Client: The target is a bacterial DUF5615 domain-containing protein: MKLLFDNNLSPKLLNYLGDIFPDANHVMFENLDDKDDEMVWEYAKAHNYTIVSKDSDFKDIRLLKGFPPKVIWIRTGNCKVKSLEKIIRNNFILISELHNNSKIGMIEIG

The starting design is a 64-residue minibinder: MRATMVIGDLLKSPEAKREFAELLEKGVTKESLKEFKKKYRKEIKSARLYERNGVTVVDVRVKN

Backbone model:
């Protein structure tokens, strides 16, 4: 599974989650960290990423445009990177279900 | 920790898209989803809210 973490999520998540998401990426490493959400959306679509974001922006775009790309919407509020790592890790089965089922376009966690 | 899975089709009308986004933001209930289906019954085939293995499922299908 190829997760693309939005700029409001720490790139340290890539290191923490590398055992279960070795193909994860962050927008800062693709020079997308200062781009608008539409550019990030189109990049994720073209490169088969699932977008992970804390803000509702990508949920709104998905509801307007459909999928792919799929969206994981994190609604935990402000939390430490290690807490967010645990949340994502504890939902590995649900994230895998999102990836494997063509009828599921997004999940909300939190 | 709560999780919600959103299944289904892309809604057609801009008003339905906007209202569904607002429903998700506020948290979907059986009552709010039933009212949403009734309001947009011409494009909505089915709208269901249920739980599966501790995960809330919101499933909205559109008419062809």
């Amino acid at each position: 599974m190829k997760l693309l973490f939005d700029n409001n999520l720490s790139p340290k998540l890539l290191n923490y989650l590398g055992d279960i998401f070795p193909d994860a990426n962050h927008v800062m490493f693709e020079n997308l960290d200062d781009k608008d959400d539409e550019m990030v959306w189109e990049y994720a679509k073209a490169h088969n990423y699932t977008i992970v974001s804390k803000d509702s922006d990508f949920k709104d775009i998905r509801l307007l445009k459909g999928f792919p790309p799929k969206v994981i919407w994190i609604r935990t509020g402000n939390c430490k990177v290690k807490s967010l790592e645990k949340i994502i890790r504890n939902n590995f089965i649900l994230i895998s279900e999102l990836h494997n089922n063509s009828k599921i376009g997004m999940i909300e966690i939190g | 920790m709560r999780a919600t899975m959103v299944i289904g089709d892309l809604l057609k009308s801009p008003e339905a898209k906007r209202e569904f986004a607002e429903l998700l933001e506020k948290g979907v209930t059986k009552e709010s989803l039933k009212e949403f289906k009734k309001k947009y019954r011409k494009e909505i085939k089915s709208a269901r809210l249920y739980e599966r293995n501790g995960v809330t499922v919101v499933d909205v299908r559109v008419k062809n």

Where do they meet?

Consultant: The binder's first strand pairs with the target backbone from K103 to G110, and its first helix lies against target residues K59, L63 and L64. All structures and binding effects here are computed, not measured. Let's name target residues by letter and number, and binder residues by position.

Client: Trial 1 changes I to W at position 7 and K to M at position 17. The isoleucine rests on K103 and I104; the lysine touches L64 and hydrogen-bonds to its backbone. Is this variant predicted to be a stronger binder than the start?

Consultant: No, weaker, so the start remains the working design. No reliable pose emerges, leaving no contacts to explain why.

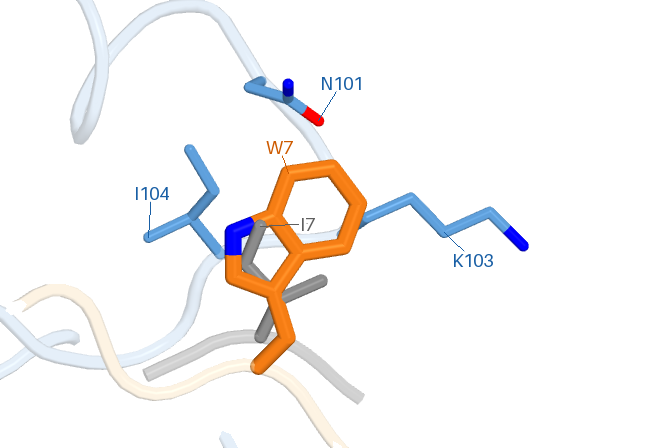
I to W at position 7 near target N101, K103 and I104, with the old side chain gray, the new one orange and target residues blue. Throughout, dashed lines are the polar contacts of just the one model drawn; some don't hold up in repeat predictions, and the text doesn't count them.

Client: Trial 2 changes A to V at position 3 and G to Y at position 8, both in the first strand. The alanine grazes N91, L94, E108 and I109; the glycine makes a backbone hydrogen bond with K103. Is the binder expected to bind better?

Consultant: Yes, better, and both replacements enter the working design. Valine rests on L94. Tyrosine gives up the K103 bond but lies against R62 and L63, hydrogen-bonding to the L63 backbone. Burying more surface probably helps, though the credit can't be divided.

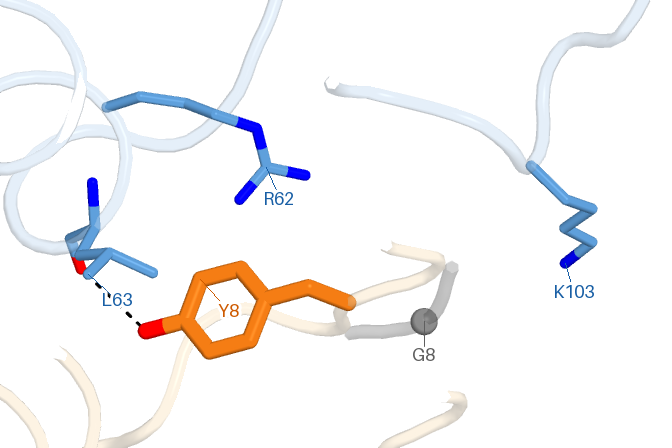
G to Y at position 8, with target R62, L63 and K103.

Client: Trial 3 changes I to R at position 7, Y to E at position 8 and L to Y at position 24. The isoleucine touches K103 and I104, and the old tyrosine R62 and L63. The leucine, in the first helix, touches K59 and L63 while its backbone bonds to R75. Should this be considered a predicted gain-of-binding variant?

Consultant: Yes, it gains greatly, and all three carry forward. Arginine keeps the isoleucine's partners. Glutamate forms a salt bridge with R62, touches F67 and restores the K103 backbone bond. The new tyrosine lies against K59, M106 and E108, hydrogen-bonding to E108. The unchanged aspartate at position 9 also gains a salt bridge with K103. Matched charges and tyrosine's longer reach plausibly contribute.

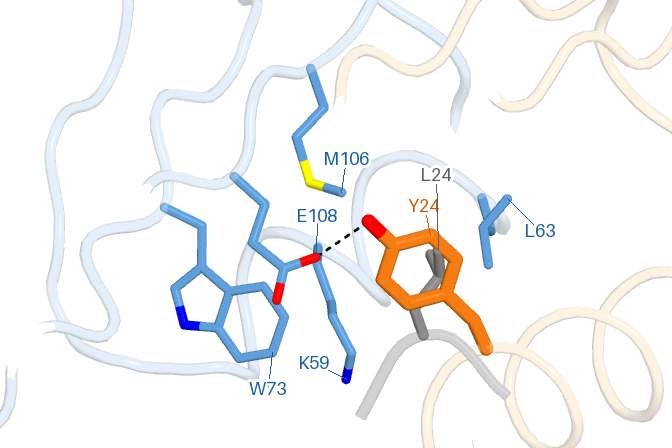
L to Y at position 24, with target K59, L63, W73, M106 and E108.

Client: Trial 4 changes T to I at position 4 and R to S at position 61. The threonine pairs backbones with E108; the arginine, in the third strand, has no lasting target contact. True or false: this would cost some predicted binding.

Consultant: True, much is lost, and the working design stands. Isoleucine meets L94 and I104, and the backbone bonds at positions 4 and 8 disappear. The first strand seems to shift, but this trial can't say which replacement is responsible.

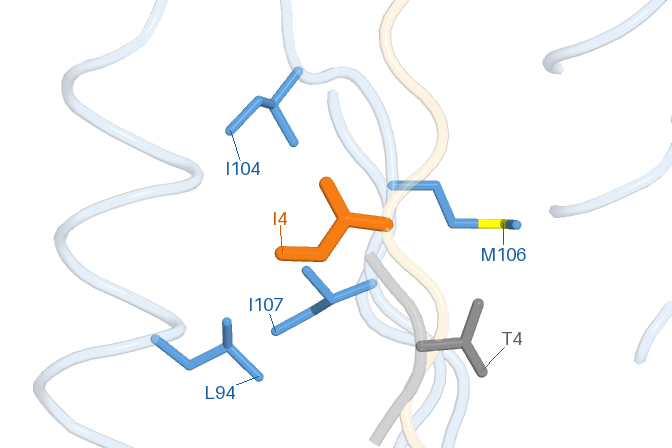
T to I at position 4, with target L94, I104, M106 and I107, and the old binder laid onto the new pose.

Client: Trial 5 changes M to V at position 1, M to H at position 5 and L to I at position 10. The first methionine touches T76, I87 and I109, the second E97, I104 and I107. The leucine, in a loop, skims R62 through G66. Does this confer improved recognition in the predictions?

Consultant: No, recognition worsens sharply, and none is kept. With no trustworthy pose, I can only guess that polar histidine suits the two target isoleucines poorly.

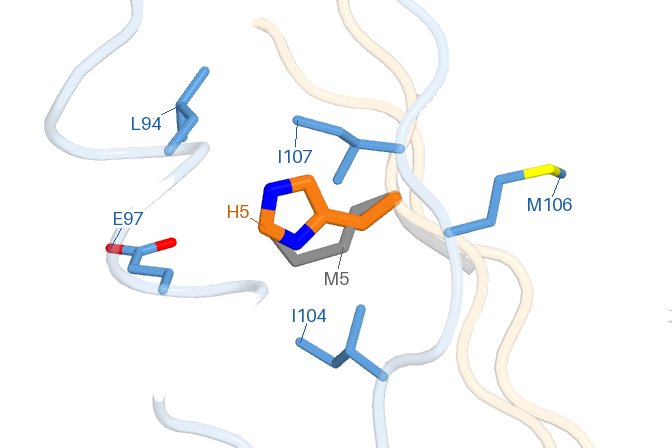
M to H at position 5, with target L94, E97, I104, M106 and I107.

Client: Trial 6 changes K to M at position 17 and A to L at position 21, both in the first helix. The lysine bonds to the L64 backbone; the alanine brushes D60 and L63. Is this a stronger predicted binder than the working design?

Consultant: No, far weaker, so both are dropped. Leucine settles against D60 and L63, while methionine hardly reaches L63 or L64. Losing the lysine's hydrogen bond could hurt, as could crowding charged D60 with a nonpolar group.

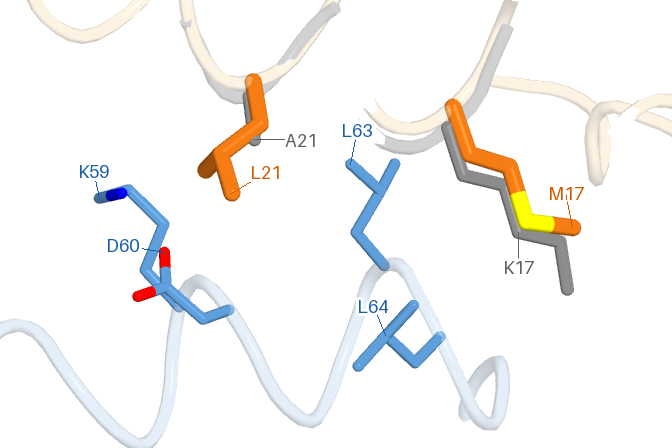
A to L at position 21 and K to M at position 17, with target K59, D60, L63 and L64.

Client: Trial 7 changes R to K at position 2, and K to R at positions 17 and 37. Position 2 pairs backbones with G110, position 17 bonds to L64, and position 37, in the second helix, has no regular partner. Does the modelled binder bind better?

Consultant: No, about the same, so the working design stays. Both bonds persist, and position 10 picks up K65. These replacements preserve charge, which probably makes them easy to accommodate.

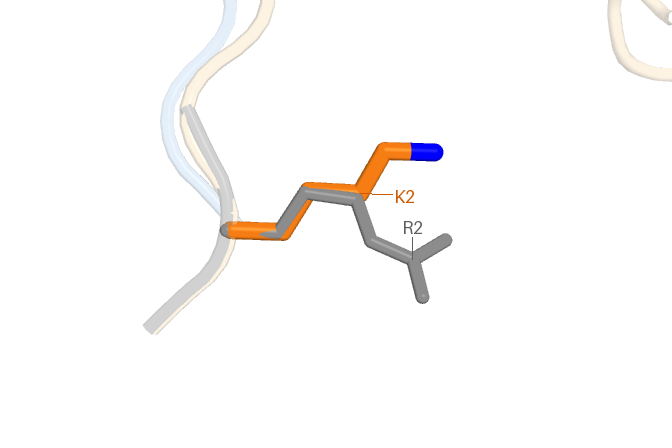
R to K at position 2, with no target residue near enough to draw.

Client: Trial 8 changes only D to E at position 9, the loop residue salt-bridged to K103. Should we expect a gain-of-binding variant?

Consultant: No, it loses predicted binding heavily, and aspartate stays. Glutamate finds no stable partner, and neighbouring position 8 loses both F67 and its K103 backbone bond. The charge is identical, so the extra methylene group likely spoils the local geometry.

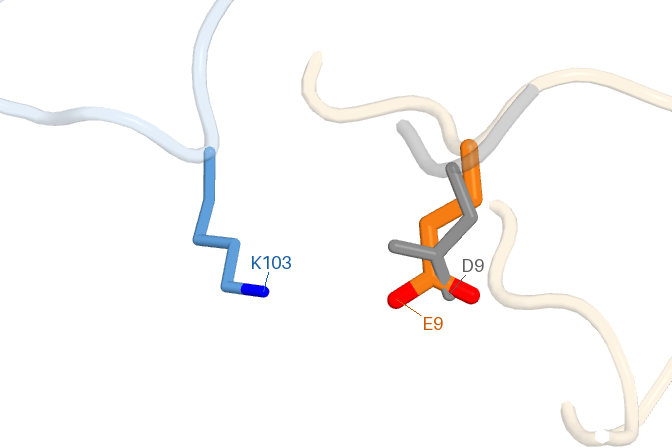
D to E at position 9, with target K103.

Client: Trial 9 changes R to K at position 2, T to I at position 4 and K to R at position 17. These bond to the backbones of G110, E108 and L64, respectively. True or false: predicted binding would suffer.

Consultant: False; it is retained at about the same level, and the working design is unchanged. All three bonds survive, and isoleucine also leans on E108. So isoleucine can fit here, suggesting that trial 4's loss involved the serine at position 61, alone or in combination.

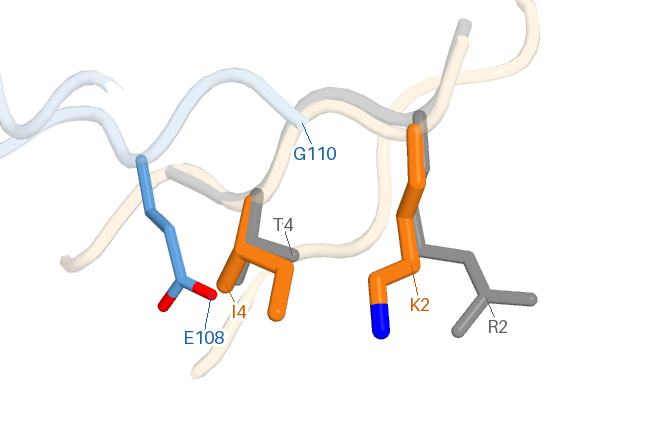
T to I at position 4 and R to K at position 2, with target E108 and G110.

Client: Trial 10 changes just R to K at position 2 and K to R at position 17, the partners of G110 and L64. Does this improve predicted recognition?

Consultant: No; recognition is essentially unaffected, and neither is adopted. Both bonds remain, presumably because position 2 uses its backbone and arginine donates hydrogen bonds as lysine does.

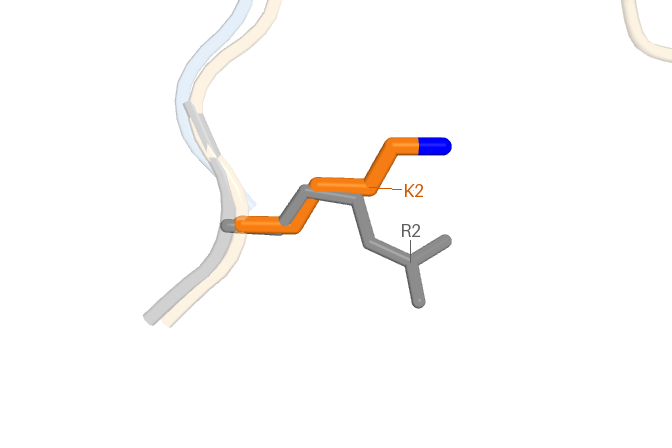
R to K at position 2, with no target residue within drawing range.

Client: Trial 11 changes T to W at position 4 and K to W at position 17, which bond to the E108 and L64 backbones. Is this variant computed to be stronger than the working design?

Consultant: No, far weaker, and it is set aside. Two bulky rings may be hard to fit, but the pose is too uncertain to show that.

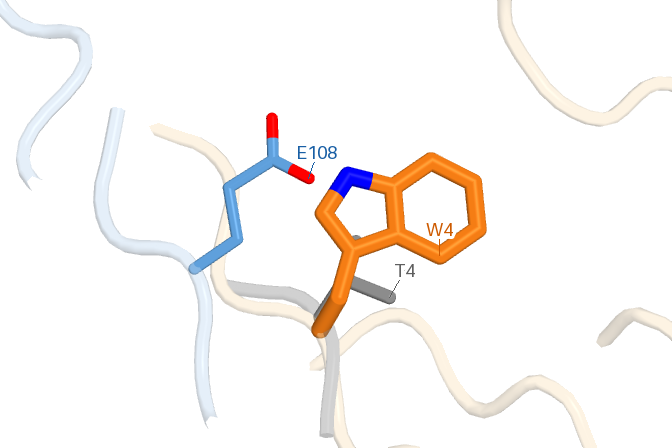
T to W at position 4, with target E108.

Client: Trial 12 changes L to Q at position 10, where leucine only skims R62 through G66. Is the binder predicted to bind better?

Consultant: Yes, better, and glutamine joins the working design. It hydrogen-bonds to the L63 backbone. This lone replacement earns the credit, probably because its amide satisfies a polar backbone group that leucine's side chain cannot.

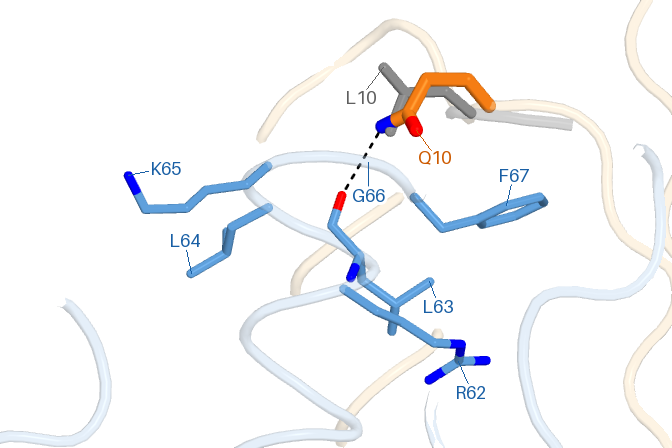
L to Q at position 10, with target R62, L63, L64, K65, G66 and F67.

Client: Trial 13 changes V to A at position 3, E to Y at position 8 and Y to L at position 24. The valine touches L94 and I109; the glutamate R62, F67 and K103; the tyrosine K59, W73, M106 and E108. Does this count as a predicted gain of binding?

Consultant: No, it is a large loss, and none carries forward. Alanine scarcely reaches the target. Tyrosine at position 8 touches R62 and L63 and hydrogen-bonds to R62, but cannot form the salt bridge. Leucine returns to K59, L63 and R75, without the E108 bond. Thinner packing and lost charge pairing may both matter.

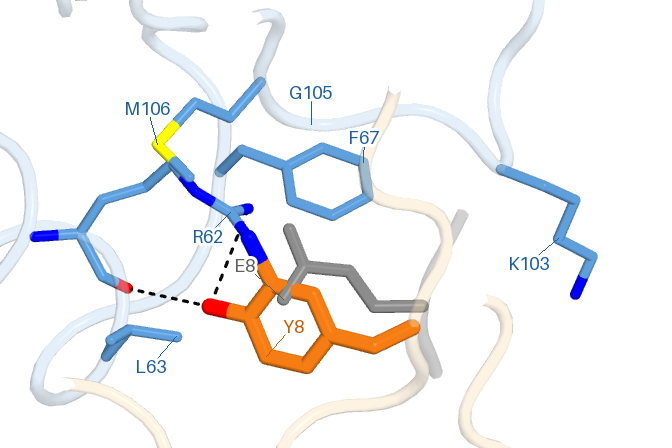
E to Y at position 8, with target R62, L63, F67, K103, G105 and M106.

Client: Trial 14 changes M to Y at position 5 and A to R at position 21. The methionine lies on E97, I104 and I107; the alanine brushes D60 and L63. True or false: this would cost binding in the predictions.

Consultant: True, a great deal, so neither is kept. Either larger side chain might crowd the interface, though there is no dependable pose to check.

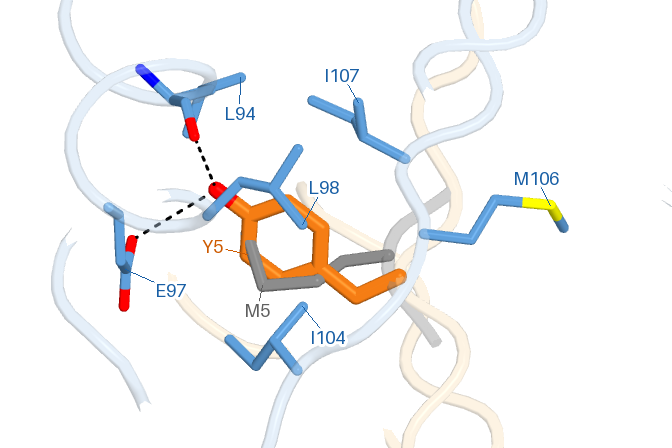
M to Y at position 5, with target L94, E97, L98, I104, M106 and I107.

Client: Trial 15 changes E to V at position 25, in the first helix. The glutamate forms a salt bridge with K59 but sits near the similarly charged D60. Does this confer improved recognition in the model?

Consultant: No, predicted recognition worsens greatly, and glutamate stays. Valine makes only glancing contact with either residue, while position 8 loses F67 and position 10 its L63 bond. The salt bridge apparently outweighs any repulsion from D60.

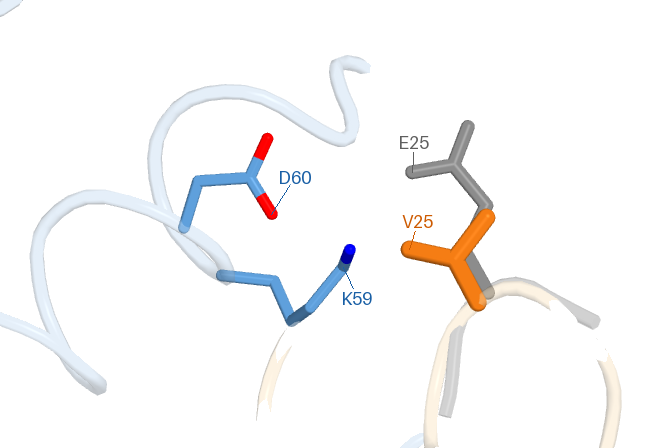
E to V at position 25, with target K59 and D60.

Client: Trial 16 changes V to A at position 3, R to K at position 7 and Y to L at position 24. The valine touches L94 and I109; the arginine K103 and I104; the tyrosine K59, W73, M106 and E108. Is this expected to be a stronger binder than the working design?

Consultant: No, far weaker, so all are dropped. Lysine keeps the arginine's partners, but alanine loses the valine's packing, and leucine meets only K59 and, through its backbone, R75. As in trial 13, shrinking positions 3 and 24 is a likely cause, though neither is isolated.

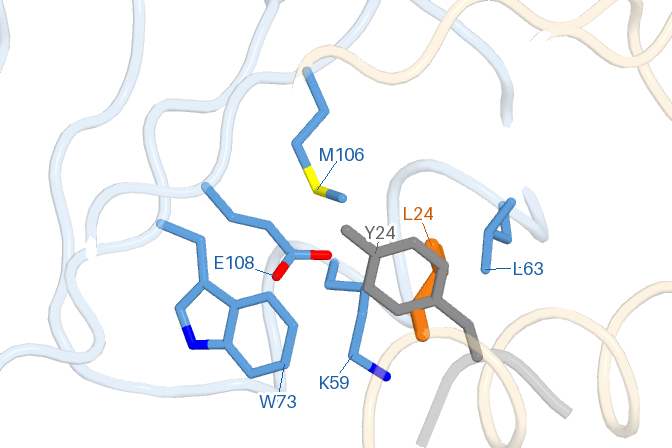
Y to L at position 24, with target K59, L63, W73, M106 and E108.

Client: Trial 17 changes M to I at position 5 and E to Y at position 8. The methionine touches E97, I104 and I107; the glutamate R62, F67 and K103. Does the binder bind better in the predictions?

Consultant: No, far worse, and the working design holds. Branching at position 5 or removing the charge at position 8 could be responsible, but no credible pose offers an explanation.

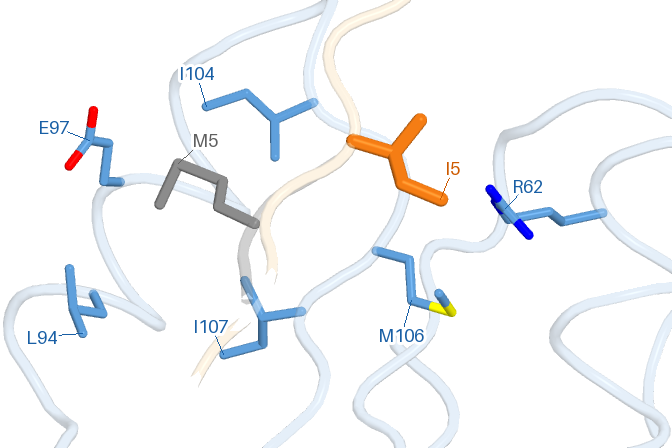
M to I at position 5, laid onto the earlier design's pose, with target R62, L94, E97, I104, M106 and I107.

Client: Which design is best overall?

Consultant: The one from trial 12: MRVTMVREDQLKSPEAKREFAELYEKGVTKESLKEFKKKYRKEIKSARLYERNGVTVVDVRVKN

It carries A to V at position 3, I to R at position 7, G to E at position 8, L to Q at position 10 and L to Y at position 24. Its interface is confidently modelled, and its predicted binding is far better than the start's.

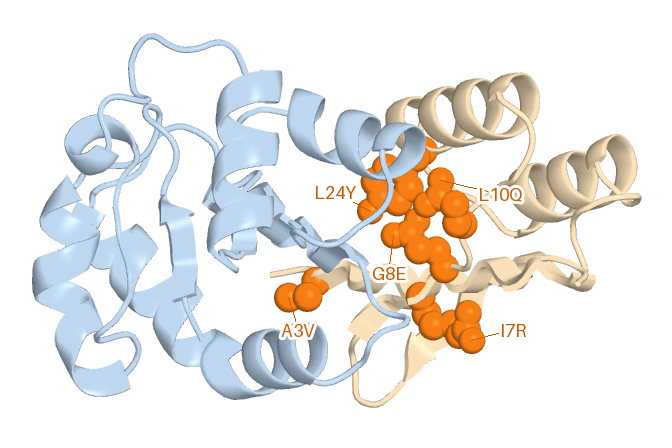
The whole final complex, with the target pale blue, the binder pale orange and side chains that differ from the start as orange spheres.

Client: What does this target want from a binder?

Consultant: The predictions favor a strand that pairs backbones through positions 2, 4, 6 and 8, with nonpolar side chains at positions 1, 3 and 5 covering I87, L94, I104, I107 and I109. Around it, they favor acids facing the target's positive charges: glutamate at position 8 for R62, aspartate at 9 for K103 and glutamate at 25 for K59. They also favor hydrogen-bond donors for the L63 and L64 backbones, with glutamine at 10 and lysine or arginine at 17, plus tyrosine at 24 reaching E108.

Single replacements support the choices at positions 9, 10 and 25, so avoid lengthening that aspartate or making the other two nonpolar. More tentatively, since these were tried only in combinations, avoid replacing methionine at 5, shrinking positions 3 and 24, or removing the positive charge at 17 or 61.